# Substitutions in a minibinder against a LuxR-family regulator

A protein surface rich in glycine, alanine and valine offers a binder few large side chains to grip and leaves polar backbone groups exposed. Such a surface, flanked by charged residues, formed the site on this target, a two-component transcriptional regulator of the LuxR family from Actinomycetes.

Target sequence: MRTLSSSLVEERPLLRLFVITGVRLYREGLVVALGGRPEVTAVAGAGSCQEALAAAREFRPDIALLDMSMVESAETARVLTRLVPTVKIVGLAVPETESDVLACAEAGVAGYVPRDGSLVDLVTTLRHVARGETVCSPQMAAVLMRRVAALTRERQPSRSAVTLTRREREIVDLISAGMANREIARELGIELCTVKNHVHNILEKLGVRRRTEVVGLARAWV

Starting 84-residue minibinder: SSKSLLVEKDENGKGRILFEENKEPATPEEIKEFILEFLRANGLDESLLSEFFGDSDTFSFEEVEDFFEYLEEEYGVFSAFDQQ

Here is the predicted structure of the unmutated complex.
């Protein structure tokens, strides 16, 4: 156990980095600056997405630092991941608009450095990404959480409002208002057993097992 | 030039600056020209080169890396693209 503990405290990943940006002197300066890091074994650069894709398989980067201001950046990230399946993408100069954040996430970006980020910020992000971690701003995290919620609603197509009858929708509304089945029966002027059958059918159509799950799911769809 | 730089470490952990296309070491003059271009692109005085390195005609990778760390600390030369 002593060897394991010592390794965890002193362990430094050995990284091959690939810097992809059209700004030549920034790219080449980063190659030199990052090349001095003890965790780095090699650093290469590419001045265009085309050049990067041509070199990636031979260089076999562990982390690609990709300038997200380039037009082809999202597609380049996807192609790089196909060419070098183990590569992790760190986005450079990421604008923090909702659409840009989502584009980075959909391209498989594992970390990012914002437009005003420093070399220290970059190195910190590299360490996290090398450990399989991600660093994102609270704003980016909020965008991503909203997208996950939206995708969850989309994954339930058989549970769309189209499959619920008018009566079933009425009952879902009353369940959401906190009514018990007997109260629903009185409200709608129908038998208690009829309400129970509707609730059973609603649970089946929505793919849930418990009445409390109906409330949460009802709030998720329009 | 338009050639891409590469840094690799040897089996002793010593870094070298190479040209990616032919894996040949950059000459001291090529490294000096790169540094001067970098200073000019960042609006910095070229005298910083001689102030840091003196009259040396050779540059170890470690010295060049130290210079770029100095430039980052003093001038923030790697602040990403907010001024580009």
């Amino acid at each position: 156990m002593r060897t394991l503990s010592s390794s965890l405290v002193e362990e430094r990943p050995l990284l091959r980095l690939f810097v992809i940006t059209g700004v030549r002197l920034y790219r080449e300066g980063l190659v030199v600056a990052l090349g001095g890091r003890p965790e780095v074994t090699a650093v290469a650069g590419a001045g265009s997405c085309q050049e990067a894709l041509a070199a990636a398989r031979e260089f076999r980067p562990d982390i690609a630092l990709l300038d997200m201001s380039m037009v082809e950046s999202a597609e380049t990230a996807r192609v790089l991941t196909r060419l070098v399946p183990t590569v992790k993408i760190v986005g450079l100069a990421v604008p923090e608009t909702e659409s840009d954040v989502l584009a980075c996430a959909e391209a498989g970006v594992a970390g990012y450095v914002p437009r005003d980020g420093s070399l220290v910020d970059l190195v910190t992000t590299l360490r996290h990404v090398a450990r399989g971690e991600t660093v994102c701003s609270p704003q980016m995290a909020a965008v991503l959480m909203r997208r996950v919620a939206a995708l969850t609603r989309e994954r339930q197509p058989s549970r769309s409002a189209v499959t619920l009858t008018r009566r079933e929708r009425e009952i879902v509304d009353l369940i959401s208002a906190g009514m018990a089945n007997r109260e629903i029966a009185r409200e709608l002027g129908i038998e208690l057993c009829t309400v129970k059958n509707h609730v059973h059918n609603i649970l089946e159509k929505l793919g849930v097992r418990r009445r409390t799950e109906v409330v949460g799911l009802a709030r998720a769809w329009v | 030039s338009s050639k891409s730089l590469l840094v690799e470490k040897d089996e002793n952990g010593k870094g070298r600056i190479l040209f990616e296309e032919n894996k040949e070491p950059a000459t001291p003059e090529e490294i000096k020209e790169f540094i001067l271009e970098f200073l000019r692109a960042n609006g910095l005085d070229e005298s910083l080169l001689s102030e840091f390195f003196g009259d040396s005609d050779t540059f170890s990778f470690e010295e060049v890396e130290d210079f770029f760390e100095y430039l980052e600390e003093e001038y923030g030369v790697f602040s990403a693209f907010d001024q580009q």

All structures and changes in binding came from computation, not from experiment. Each mutant carried one binder substitution and was compared with the template, meaning the best design up to that point.

## 1. Leucine 6 to methionine

This mutant's affinity was estimated to be far higher than that of the starting design. Both side chains, on the binder's first strand, rested on target Ala44. Binder Glu20 gained contacts with target Ala44 and Gly45, while binder Ser4 lost its hydrogen bond to target Glu51. Flexible, unbranched methionine may have let the region settle more favorably. The mutant became the template.

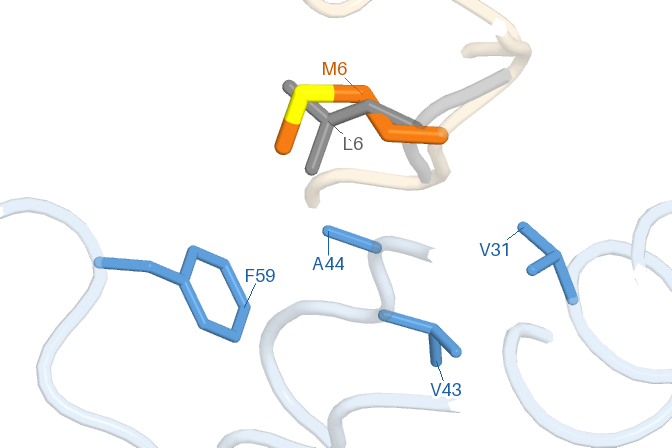
Leucine 6 (gray) to methionine (orange), with target Val31, Val43, Ala44 and Phe59 in blue. Dashes in these pictures mark polar contacts in a single prediction; the text counts only contacts that most of the models share.

## 2. Phenylalanine 81 to tyrosine

Following this substitution, the binder was predicted to bind about as strongly as before. Phe81, in the fourth helix, lay against target Tyr26, whereas the more polar tyrosine only grazed target Arg115, against which binder Asp82 no longer packed. The contacts did not explain why these losses cost so little. The template was kept.

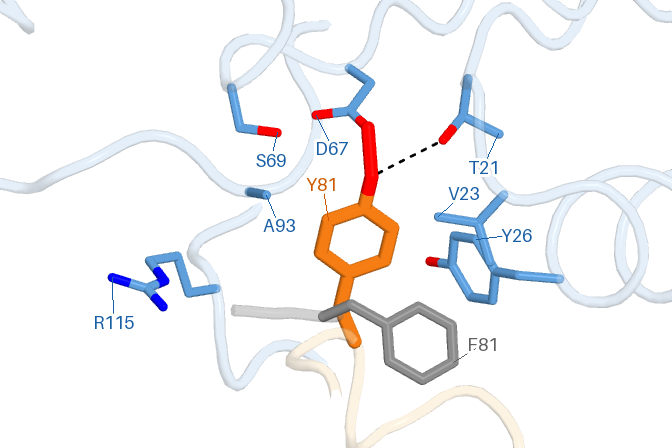
Phenylalanine 81 to tyrosine, with target residues including Val23, Tyr26 and Arg115.

## 3. Glutamate 37 to phenylalanine

The substitution amounted to a large loss for predicted binding. Glu37, in the first helix, had formed a salt bridge with target Arg24 and touched Leu25. The mutant could not be placed reliably on the target, plausibly because a neutral ring cannot replace that charge pairing. Glutamate was retained.

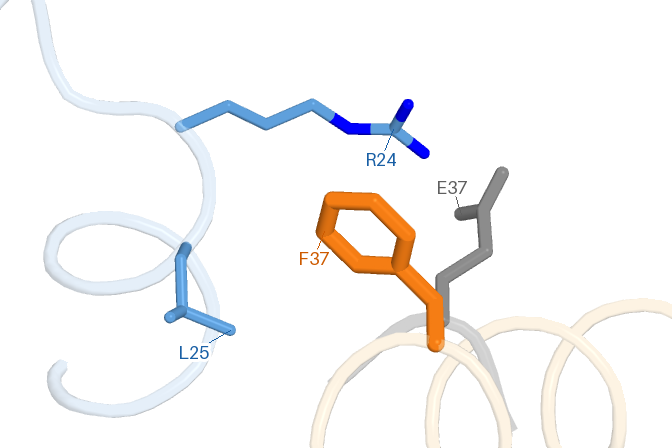
Glutamate 37 to phenylalanine, beside target Arg24 and Leu25.

## 4. Leucine 5 to valine

In comparison to the template, this mutant showed a large loss of computed affinity. Leu5, on the first strand, had leaned on target Glu28, and no dependable binding arrangement emerged with valine. Although valine generally suits strands, it may have been too short to preserve this packing. Leucine stayed.

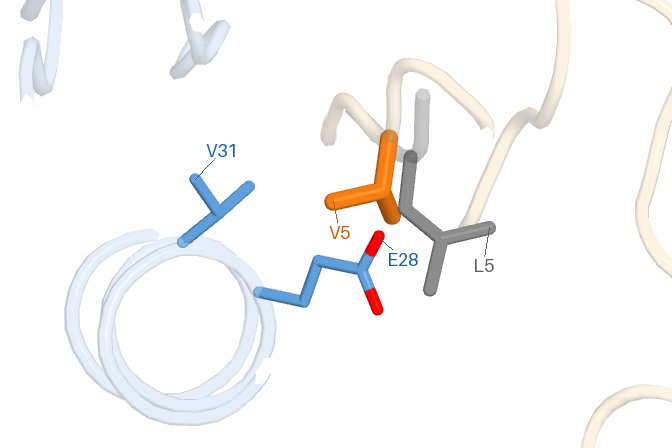
Leucine 5 to valine, near target Glu28 and Val31.

## 5. Valine 7 to isoleucine

Predicted binding dropped sharply with this substitution. Val7, on the first strand, touched target Val31 and Gly35 and shared a backbone hydrogen bond with Val43. Isoleucine kept these and added packing against Val32 and Val43, but binder Phe34 and Ala41 lost target Val32 and Leu25, respectively. The extra carbon may have wedged the binder's first helix away, and the mutant was set aside.

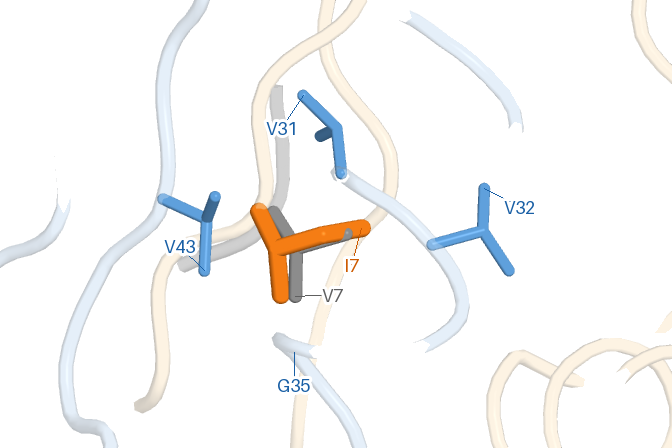
Valine 7 to isoleucine, among target Val31, Val32, Gly35 and Val43.

## 6. Valine 7 to tryptophan

The tryptophan mutant's affinity was estimated to be far below the template's. The backbone bond survived, and the residue spread over target Gly35, Gly36 and Val40 through Val43, leaving Val31. Binder Lys9 lost its hydrogen bonds to the backbone of target Arg37 and Val40, and binder Phe34 again lost target Val32. As with isoleucine, added bulk seemed to displace other contacts, so valine remained.

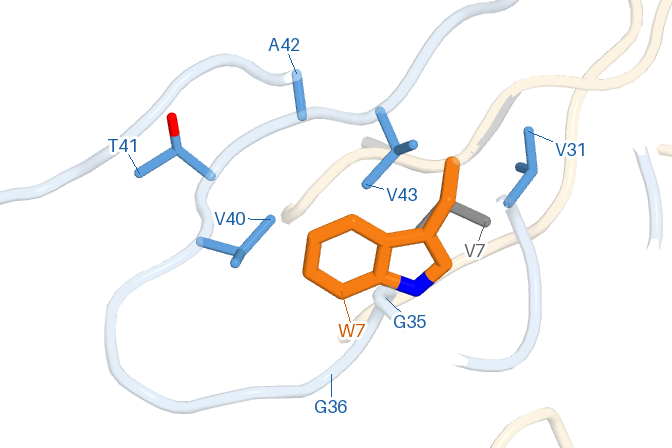
Valine 7 to tryptophan, with target Val31, Gly35, Gly36 and Val40 through Val43.

## 7. Methionine 6 to isoleucine

After this substitution, the binder was expected to bind much more weakly. Met6 had covered target Ala44, whereas the mutant yielded no trustworthy complex. Unlike leucine and methionine, isoleucine branches next to the backbone, which perhaps crowded this closely apposed strand. Methionine was kept.

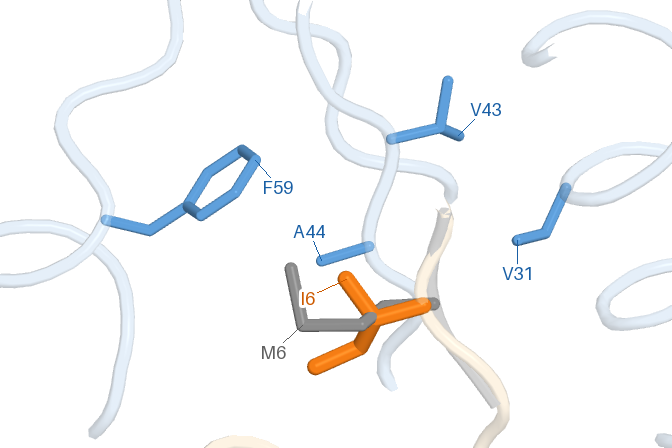
Methionine 6 to isoleucine, with target Val31, Val43, Ala44 and Phe59.

## 8. Leucine 5 to asparagine

Asparagine represented a large loss for modelled binding. Leucine had packed against target Glu28, but the mutant's position on the target was uncertain. Together with the valine result, this suggested a need for both length and nonpolar character here. The template was unchanged.

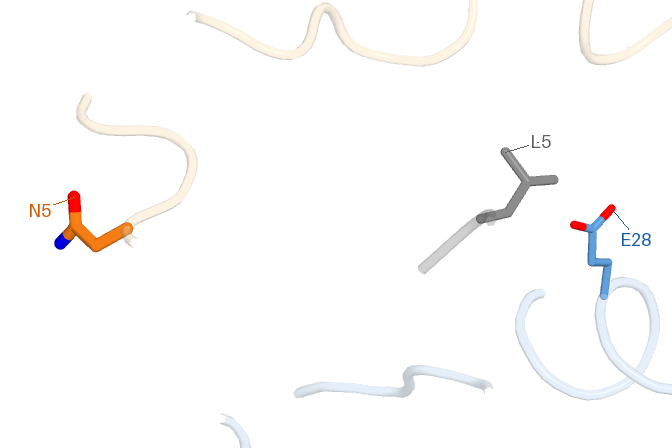
Leucine 5 to asparagine near target Glu28, with the mutant superimposed on the earlier design's pose.

## 9. Glutamate 20 to aspartate

Relative to the template, this mutant showed a loss of predicted affinity. From its loop, Glu20 touched target Ala44 and Gly45 and hydrogen-bonded to the Gly45 backbone. Aspartate made no persistent contact, probably because the same charge on a shorter chain could not reach. Glutamate stayed.

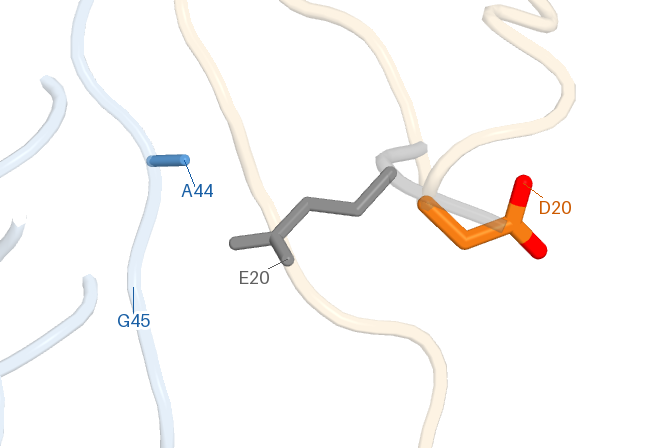
Glutamate 20 to aspartate, beside target Ala44 and Gly45.

## 10. Phenylalanine 38 to tyrosine

Computed binding dropped with tyrosine at this first-helix position. The ring kept target Leu25 but lost Gly29. Binder Leu5 gained target Val31 and Gly45, and binder Met6 reached target Phe59, while binder Glu20 lost its hold on Ala44 and Gly45. A hydroxyl poorly suited to the nonpolar patch may have shifted the binder. The substitution was not carried forward.

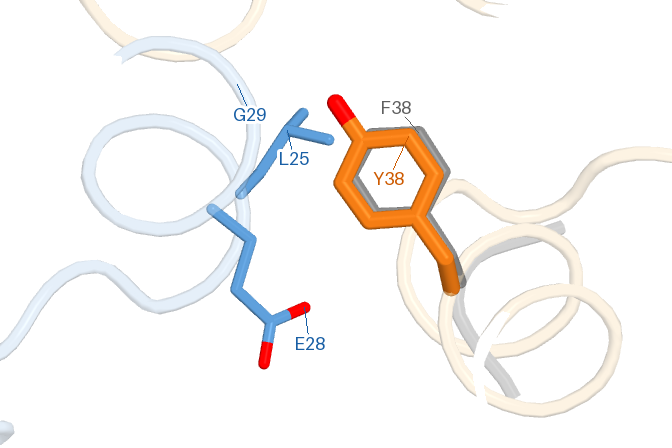
Phenylalanine 38 to tyrosine near target Leu25, Glu28 and Gly29, with the old binder superimposed on the new pose.

## 11. Aspartate 82 to phenylalanine

This mutant's affinity was estimated to be higher than the template's. Asp82, in the fourth helix, had formed a salt bridge with target Arg115, whereas phenylalanine lay against Leu92, Val113, Arg115, Gly117 and Ser118. Among other shifts, binder Phe38 and Asn42 engaged target Tyr26, although some packing elsewhere was lost. Burying a ring apparently outweighed the charge pair, and the mutant became the template.

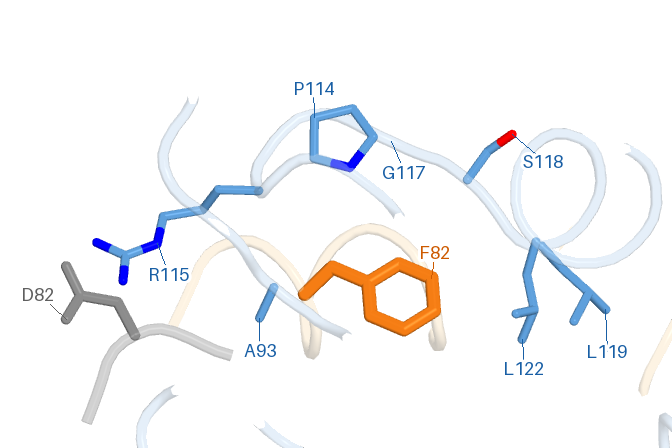
Aspartate 82 to phenylalanine near target Ala93, Arg115, Gly117 and Ser118, with the old binder superimposed on the new pose.

## 12. Glutamate 65 to serine

Following this substitution, the binder was predicted to bind more strongly. Glu65, in the third helix, had simply rested on target Gly36. Serine hydrogen-bonded to the backbone of target Val32, Ala33 and Gly36. Its hydroxyl can donate to carbonyl oxygens, as a carboxylate cannot, which probably suited this exposed backbone. Serine was carried forward.

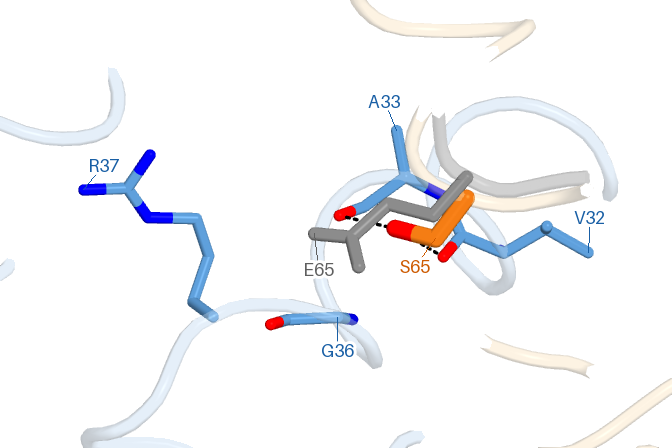
Glutamate 65 to serine, with target Val32, Ala33, Gly36 and Arg37.

## 13. Phenylalanine 61 to alanine

Alanine counted as a gain for modelled binding. Phe61, also in the third helix, had covered target Gly35 and Gly36, whereas alanine only brushed Val32 and Gly36. Binder Val7, Phe34 and Ser65 gained packing on target Val32, Gly29 and Ala33, respectively, while binder Lys9 and Ile17 lost some contacts. Removing the ring may have let the target helix sit closer. This mutant became the template.

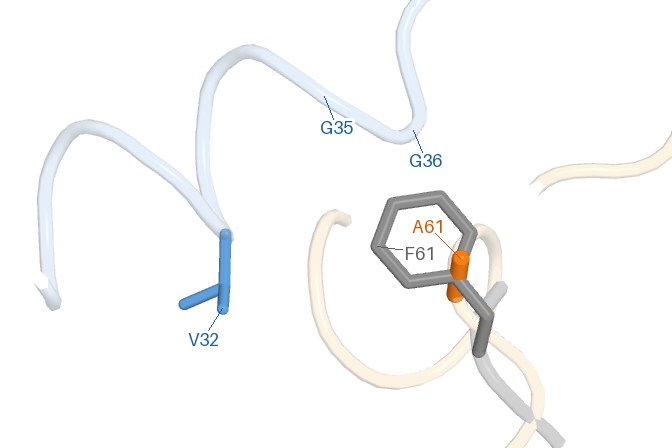
Phenylalanine 61 to alanine, opposite target Val32, Gly35 and Gly36.

## 14. Phenylalanine 68 to aspartate

Compared with the template, this mutant showed a large loss of computed affinity. Phe68, in the third helix, had spanned target Gly29, Val32 and Ala33, and no reliable complex was obtained with aspartate. A small, charged group was presumably costly to bury on this nonpolar face. Phenylalanine was retained.

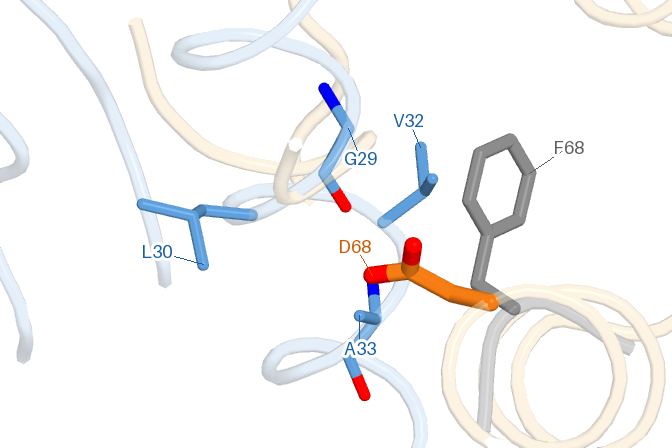
Phenylalanine 68 to aspartate near target Gly29, Leu30, Val32 and Ala33, with the mutant superimposed on the earlier design's pose.

## 15. Glutamate 72 to arginine

Predicted binding fell with this charge reversal in the third helix. Glu72 had touched target Leu119 and hydrogen-bonded to its backbone. Arginine touched Leu119 and Val120 without that bond, probably because it could not replace glutamate as an acceptor. Binder Phe38 and Asn42 also lost target Tyr26, and binder Val7 lost target Val32. The template was kept.

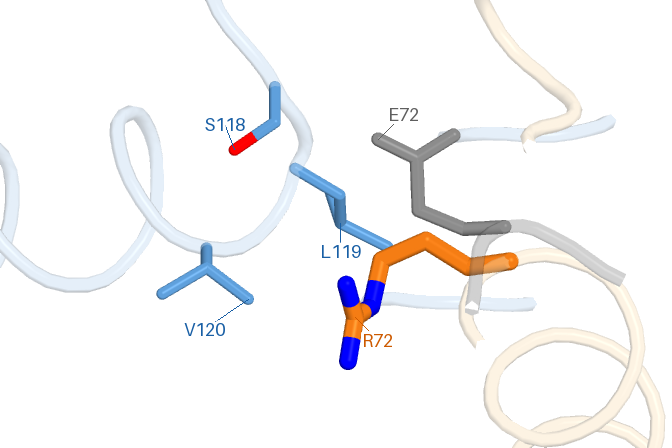
Glutamate 72 to arginine, beside target Ser118, Leu119 and Val120.

## What the predictions favored

The best design was mutant 13, which combined Met6, Ala61, Ser65 and Phe82. Its interface was modelled with confidence, and it was predicted to bind far better than the starting design.

Final sequence: SSKSLMVEKDENGKGRILFEENKEPATPEEIKEFILEFLRANGLDESLLSEFFGDSDTFSAEEVSDFFEYLEEEYGVFSAFFQQ

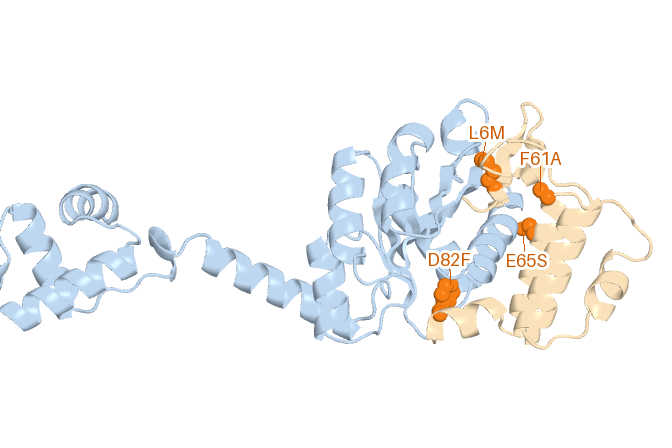
The final complex, with the target pale blue, the binder pale orange and side chains that differ from the start as orange spheres.

Along the binder's first strand, the predictions favored leucine at 5, flexible methionine at 6 and compact valine at 7, whose backbone paired with target Val43. Phenylalanines at 34, 38, 68 and 78 covered the target helix from Leu25 to Ala33, although 34 and 78 were never varied. Another was preferred at 82, near target Leu92 and Val113, while 81 tolerated either ring tried. Small residues suited the region around target Gly36, with alanine at 61 and hydrogen-bonding serine at 65. Glutamate was favored at 37, opposite target Arg24, and at 20 and 72, where it reached the target backbone.

The predictions argued against shorter or polar side chains at 5, branching next to the backbone at 6, added bulk at 7, a hydroxyl at 38, aspartate at 68, and shortening or replacing those glutamates.